A glutamine, set between a leucine and a proline in a surface loop, marks the site that this nanobody covers on a bacterial MaoC domain dehydratase. Its amide offers hydrogen bonds, while its neighbours offer nonpolar surface. All structures and binding effects here are computed, not measured, and may be mistaken.

The target sequence: MTTTTDDIVDFLERSAAEWPRGNRFEDFAIGRRFRHHWGRTVTEADNTLFSTLTLAYNPVYTNAHLARAEGLPGSPVNPLLVFNVVFGLSVEDLSEGGGPFLGVDDLEYLQPVQPGETLYAESEVIQARLADKRPGYGIVQWHTVGRNAAGAPVIAFKRANLVRTRS

The starting nanobody: QVQLVESGGALVQPGGSLRLSCAASGFTVRTDNMRWYRQAPGKEREWVAGIWPNSDVTSYEDSVKGRFTISRDDARNTVYLQMNSLKPEDTAVYYCAKYERSSDSPPKGYWGQGTQVTVSS

This is the structural model for those sequences.
Amino acid sequence: MTTTTDDIVDFLERSAAEWPRGNRFEDFAIGRRFRHHWGRTVTEADNTLFSTLTLAYNPVYTNAHLARAEGLPGSPVNPLLVFNVVFGLSVEDLSEGGGPFLGVDDLEYLQPVQPGETLYAESEVIQARLADKRPGYGIVQWHTVGRNAAGAPVIAFKRANLVRTRS
Amino acid sequence: QVQLVESGGALVQPGGSLRLSCAASGFTVRTDNMRWYRQAPGKEREWVAGIWPNSDVTSYEDSVKGRFTISRDDARNTVYLQMNSLKPEDTAVYYCAKYERSSDSPPKGYWGQGTQVTVSS
Repeated sequence: MTTTTDDIVDFLERSAAEWPRGNRFEDFAIGRRFRHHWGRTVTEADNTLFSTLTLAYNPVYTNAHLARAEGLPGSPVNPLLVFNVVFGLSVEDLSEGGGPFLGVDDLEYLQPVQPGETLYAESEVIQARLADKRPGYGIVQWHTVGRNAAGAPVIAFKRANLVRTRS
Repeated sequence: QVQLVESGGALVQPGGSLRLSCAASGFTVRTDNMRWYRQAPGKEREWVAGIWPNSDVTSYEDSVKGRFTISRDDARNTVYLQMNSLKPEDTAVYYCAKYERSSDSPPKGYWGQGTQVTVSS
């Protein structure tokens, strides 16, 4: 069976649908849990580039000889890179639908991350209420946990956004 | 000074049960993220279970989910790992651990000496 351009176009026309936009306020019931898509392996190159670009001058992130002298298996992943990877993994489900970011609370690094580890993210809705001063929005707060491939929590934080309602 | 002392490791048959204990001093287990790790011969140390501070929220590595239960006794400042339906692949040295609380740097870890669990017929 040979696939032609007409066959591909027919498939797309029959099967394609507008991807659902991100979740709206009404979709965030308190206690609803998300296992975010993808995962991301963090490499030595990522860590060096991120630390250099963000002016993270602590040599532990780029000098593995120093890190080992301090008892680590090598340069650990910069904690801010861990945060940004885990935050980014959550965006499609939590904040793609738009609305201002309101901040992060209770950020904790729970276990070091080494280059070569893969990070996953999950979130739970812990607060949801309509925004009194912003018609068409609610405020949603999530508890997000980043985990390695074994499932060990490596980072946790709470974050909040204004989230559009459906009306 | 932080100290963690594990006990309760033993030789058991497949399908058996054990309860590990981790007696802590120099800090309060209630307010820390307490964890169990294990290291089988020739393998790297791996996370097994954790219990969140100031709550009863727990999490587990997939292969032990439903078989192992982490808990703590605040009055005794002790963390437990109840291991049921034990399998030969659970054979390892089991470690109790905590990491320093950190908001801006890689956290440093504190470990017990480990306790040997052997599951064989």

Numbering runs sequentially along each chain, without an antibody scheme. The glutamine is target Gln111, which initially forms hydrogen bonds with binder Arg35 and Tyr37. In the binder's CDR3, Tyr99 and Pro107 lie against target Leu110, Gln111 and Pro112, while framework Trp47 covers the target loop from Ala150 to Pro153.

The first design carries Pro106Ser in CDR3, and the predicted effect is strongly negative. The proline rests against target Tyr61, Pro76 and Pro79, whereas with serine the nanobody cannot be placed reliably. A small polar residue probably suits this cluster of rings poorly. The starting sequence is kept.

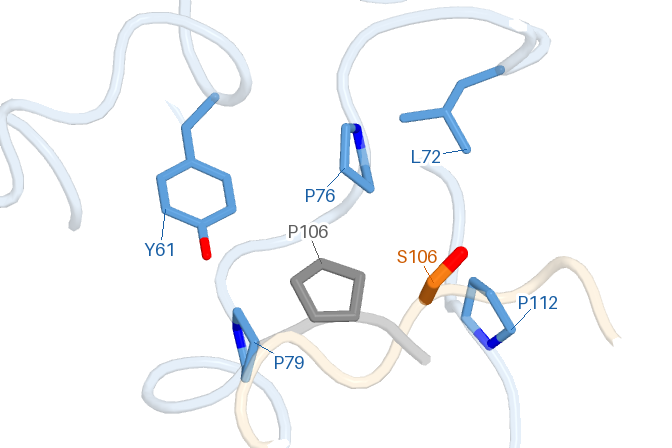
Pro106Ser is overlaid on the earlier pose near target Tyr61, Pro76 and Pro79, with the old side chain gray, the new one orange and target residues blue. Here and below, any dashes link polar atoms that lie close in one sampled model; some don't hold up in repeat predictions, and the text doesn't count them.

With Asn33Ile+Pro107Phe, in CDR1 and CDR3, the modelled interface deteriorates sharply. Binder Asn33 only grazes target Leu110, but Pro107 fits against the whole stretch from Tyr109 to Pro112. No dependable complex emerges. Phenylalanine may be too bulky there, although either substitution could be responsible.

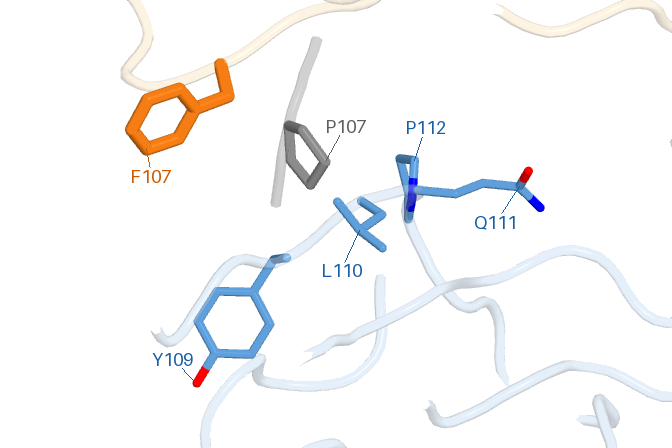
Pro107Phe is laid onto the earlier pose beside target Tyr109 to Pro112.

Ser105Asp, in CDR3, has a large negative predicted effect. The serine makes only glancing contact with target Pro79 and Tyr109, so lost packing hardly explains why the binding mode becomes uncertain. A charge near nonpolar surface, or an altered loop shape, might be the cause.

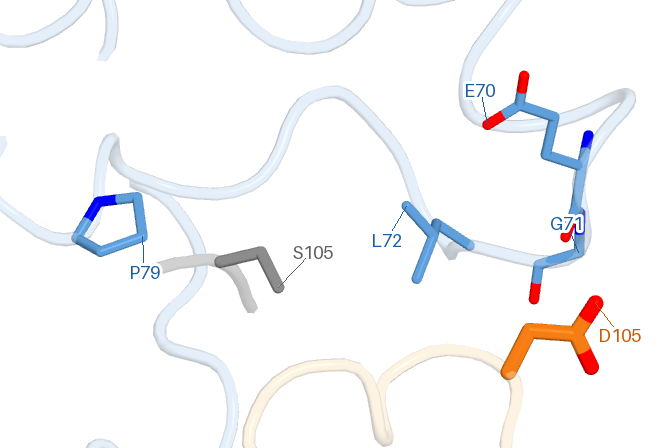
Ser105Asp is superimposed on the earlier pose near target Glu70, Leu72 and Pro79.

Nearby, Ser103Asp makes the modelled interface deteriorate severely. Binder Ser103 just brushes target Leu107 and Tyr109, and the aspartate design finds no convincing placement. The contacts give no clear explanation, though a carboxylate costs more to remove from water than a hydroxyl does.

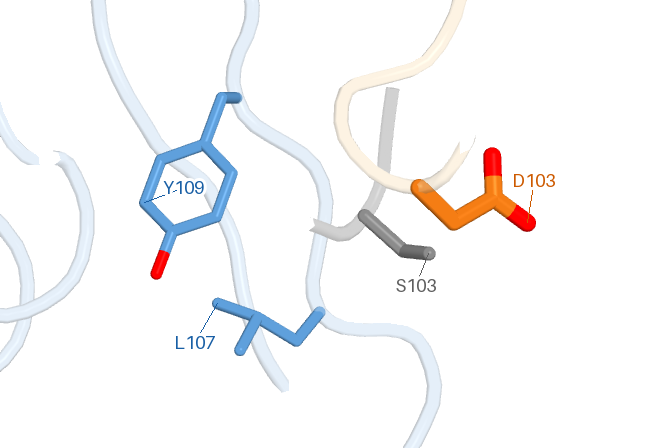
Ser103Asp appears on the earlier pose with target Leu107 and Tyr109.

For Trp52Val+Pro106Ile, in CDR2 and CDR3, the predicted effect is about neutral. The tryptophan covers target Leu110, Val145, Pro153 and Ala156, while valine makes no lasting contact. Isoleucine keeps the proline's partners and adds target Pro112, and binder Asn33 gains a hydrogen bond to the Leu110 backbone. Gains may offset losses, and position 106 seems able to take another nonpolar residue. Neither substitution is carried forward.

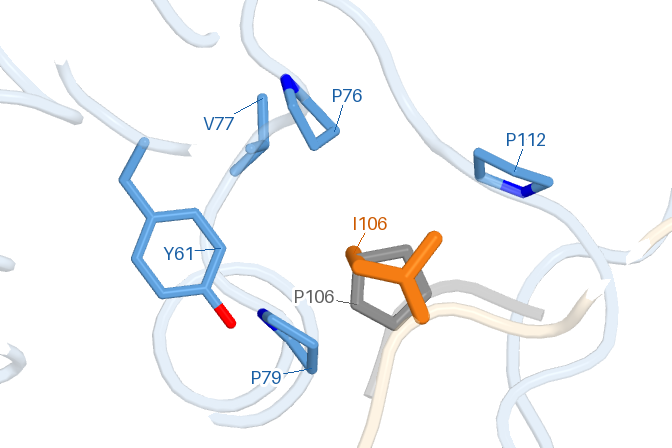
Pro106Ile is shown among target Tyr61, Pro76, Pro79 and Pro112.

The predicted effect of Tyr99Leu, in CDR3, is strongly negative. Tyrosine spans target Leu110, Gln111 and Pro112, and leucine leaves the complex poorly defined. Hydrophobicity alone appears insufficient, perhaps because a flat ring covers this loop better than a branched side chain.

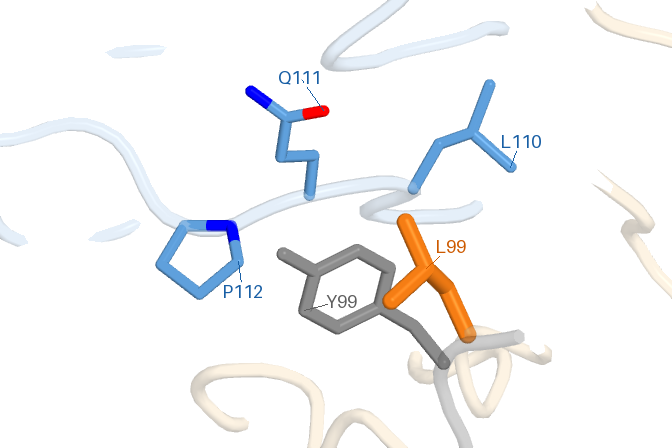
Tyr99Leu is overlaid on the earlier pose against target Leu110, Gln111 and Pro112.

With Pro107Tyr, the modelled interface deteriorates greatly. The proline's fit against target Tyr109 to Pro112 gives way to no trustworthy arrangement. Together with the phenylalanine design, this suggests that the starting pose needs a compact residue here, or the bend that proline gives CDR3.

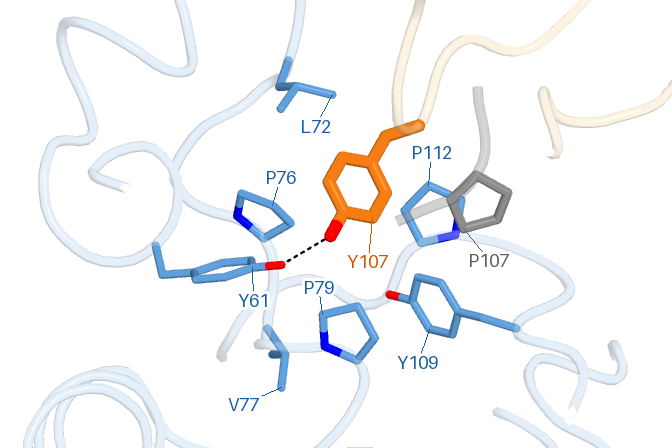
Pro107Tyr is shown near target Tyr61, Pro79, Tyr109 and Pro112.

Arg101Asp reverses a charge in CDR3, with a large negative predicted effect. Arginine forms a salt bridge with target Glu108. Aspartate would probably repel that glutamate, but its model is too uncertain to show this.

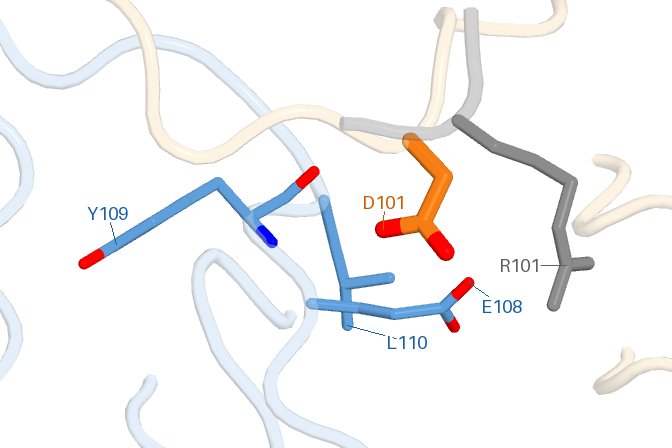
Arg101Asp is laid onto the earlier pose by target Glu108, Tyr109 and Leu110.

Under Tyr99Val+Arg101Tyr, the modelled interface deteriorates sharply. The pair removes both the ring lying on target Leu110 to Pro112 and the charge paired with Glu108, and no reliable pose remains. This design alone cannot separate the two losses. The starting nanobody is still the best design so far.

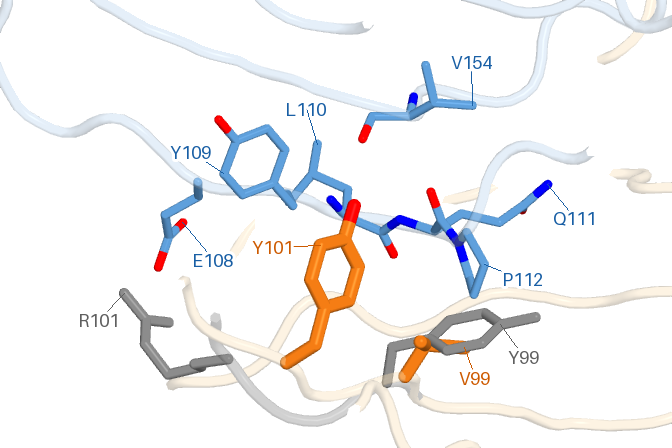
Tyr99Val+Arg101Tyr is superimposed on the earlier pose along target Glu108 to Pro112.

Arg101Tyr alone has a positive predicted effect and becomes the best design so far. The salt bridge goes, and the new ring settles against target Pro79, Tyr109, Gln111 and Pro112. The pose shifts, so that binder Ser103 meets target Leu80 and both touches and hydrogen-bonds to Tyr109. Meanwhile, binder Pro106 leaves target Pro76 and Pro79, and Pro107 leaves Tyr109. Aromatic rings pack well against prolines, which may outweigh an exposed charge pair. The comparison also points to Tyr99Val as the damaging part of the previous design.

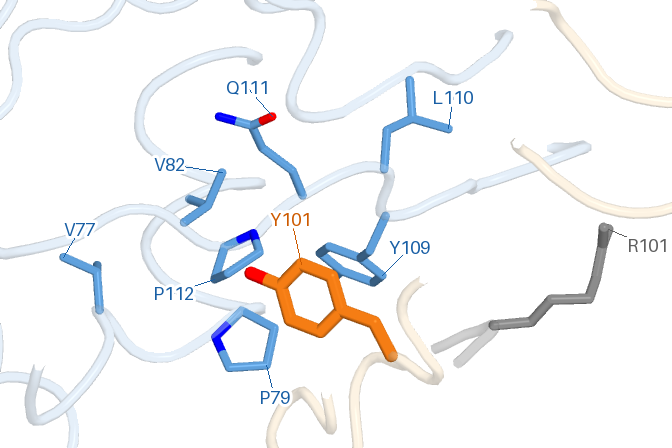
Arg101Tyr is shown among target Pro79, Tyr109, Gln111 and Pro112, with the old binder laid onto the new pose.

Adding Trp52Tyr in CDR2 makes the modelled interface deteriorate severely. In the shifted pose, tryptophan lies on target Leu110, Pro153 and Ala156, and with tyrosine the nanobody's position is unresolved. The smaller ring may cover this patch inadequately when the surrounding binder residues stay the same.

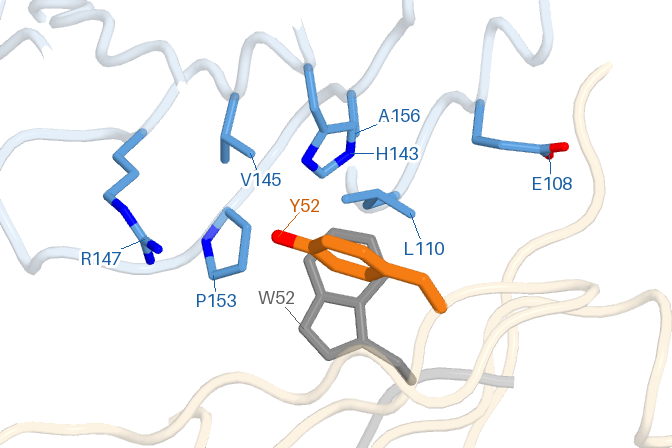
Trp52Tyr is shown near target Leu110, Pro153 and Ala156.

With Arg35Phe+Trp52Tyr, in CDR1 and CDR2, the modelled interface improves greatly. Arginine touches target Leu110 and Gln111, and forms hydrogen bonds to Gln111 and to the backbones of Leu110 and Pro153. Phenylalanine simply rests against Gln111, while Tyr52 now hydrogen-bonds to that glutamine and covers Leu110 and Pro153. Binder Asn33 trades packing on Leu110 for a hydrogen bond to its backbone, and binder Asn54 gains one to target Glu108. Binder Trp47 exchanges contact with Pro153 for Ala150, and Ser103 loses its bond to Tyr109.

Since Trp52Tyr fares badly by itself, Arg35Phe makes the difference in this background, possibly by freeing room for tyrosine to reach Gln111. Phenylalanine is untested without Tyr52. Both substitutions join Tyr101 in the best design so far.

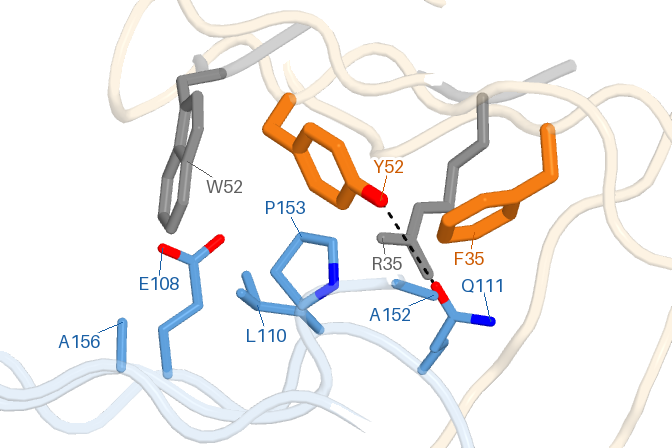
Arg35Phe+Trp52Tyr is shown around target Leu110, Gln111 and Pro153.

Thr31Asp+Tyr101Glu has a strongly negative predicted effect. Binder Thr31, in CDR1, has no persistent contact, whereas Tyr101 packs against target Pro79, Tyr109, Gln111 and Pro112 and by now also hydrogen-bonds to the Val77 backbone. The design yields no credible complex. Putting a charge in the ring's place is the likelier cause, though the substitutions are not separated.

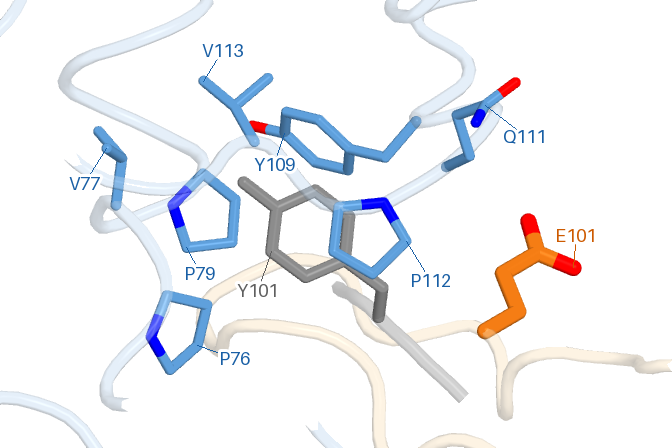
Tyr101Glu is overlaid on the earlier pose among target Val77, Pro79, Tyr109 and Pro112.

After Asn33Asp in CDR1, the modelled interface deteriorates greatly. Asparagine hydrogen-bonds to the backbone of target Leu110, and aspartate leaves the pose in doubt. The two have nearly the same shape, but aspartate cannot donate a hydrogen bond, which would matter if the partner is the backbone carbonyl.

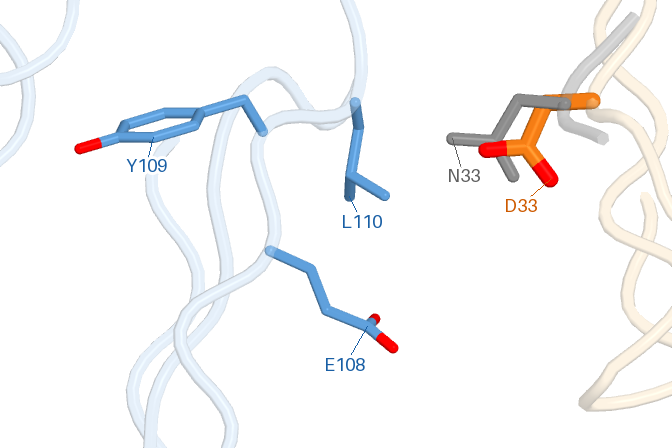
Asn33Asp is shown beside target Glu108, Tyr109 and Leu110.

For Tyr101Trp+Pro107Ile, the predicted effect is negative. Tryptophan keeps the tyrosine's packing partners but loses the bond to target Val77. Binder Pro107, which now sits on target Val60, Tyr61 and Pro76, becomes an isoleucine touching Leu72 instead. Binder Trp47, Ser105 and Pro106 gain contacts with target Pro153, Asn58 and Val60, respectively. However, binder Asn33 and Tyr52 lose their hydrogen bonds, and Ser103 leaves target Leu80. The new contacts apparently fail to repay these losses, and neither substitution can be blamed alone. Both are dropped.

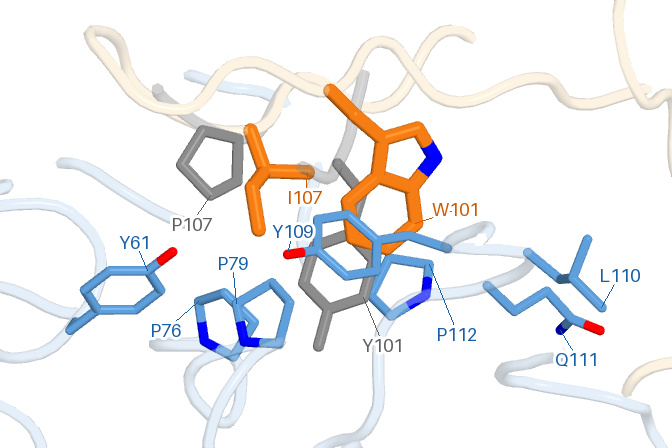
Tyr101Trp+Pro107Ile is shown with target Tyr61, Pro76, Pro79 and Tyr109 to Pro112.

The best design overall is Arg35Phe+Trp52Tyr+Arg101Tyr. Its modelled interface improves greatly over the start and is predicted with moderate confidence.

Its sequence: QVQLVESGGALVQPGGSLRLSCAASGFTVRTDNMFWYRQAPGKEREWVAGIYPNSDVTSYEDSVKGRFTISRDDARNTVYLQMNSLKPEDTAVYYCAKYEYSSDSPPKGYWGQGTQVTVSS

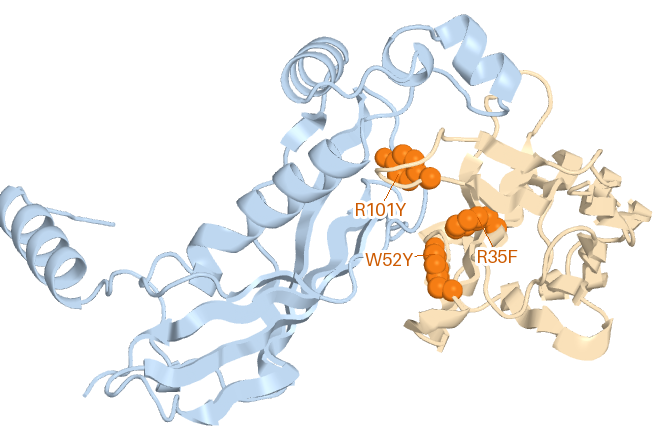
The whole final complex shows the target in pale blue and the binder in pale orange, with side chains that differ from the start as orange spheres.

Against this target, the predictions favor a binder that surrounds Gln111 with aromatic rings: Phe35, Tyr99 and Tyr101 for packing, and Tyr37 and Tyr52 for hydrogen bonds. Tyr52 is favored only alongside Phe35. At position 101, tyrosine offers both a ring for target Pro79 and Pro112 and a hydrogen bond to the Val77 backbone. A neutral amide at binder position 33 suits the Leu110 backbone, and the prolines at 106 and 107 are worth retaining, although isoleucine at 106 appears tolerable in one pairing.

The predictions disfavor aliphatic replacements for Tyr99 and, in the starting pose, serine at 106 or an aromatic residue at 107. They also argue against new acidic side chains in CDR1 and CDR3, since every design that adds one fares much worse, even where the original residue makes little contact.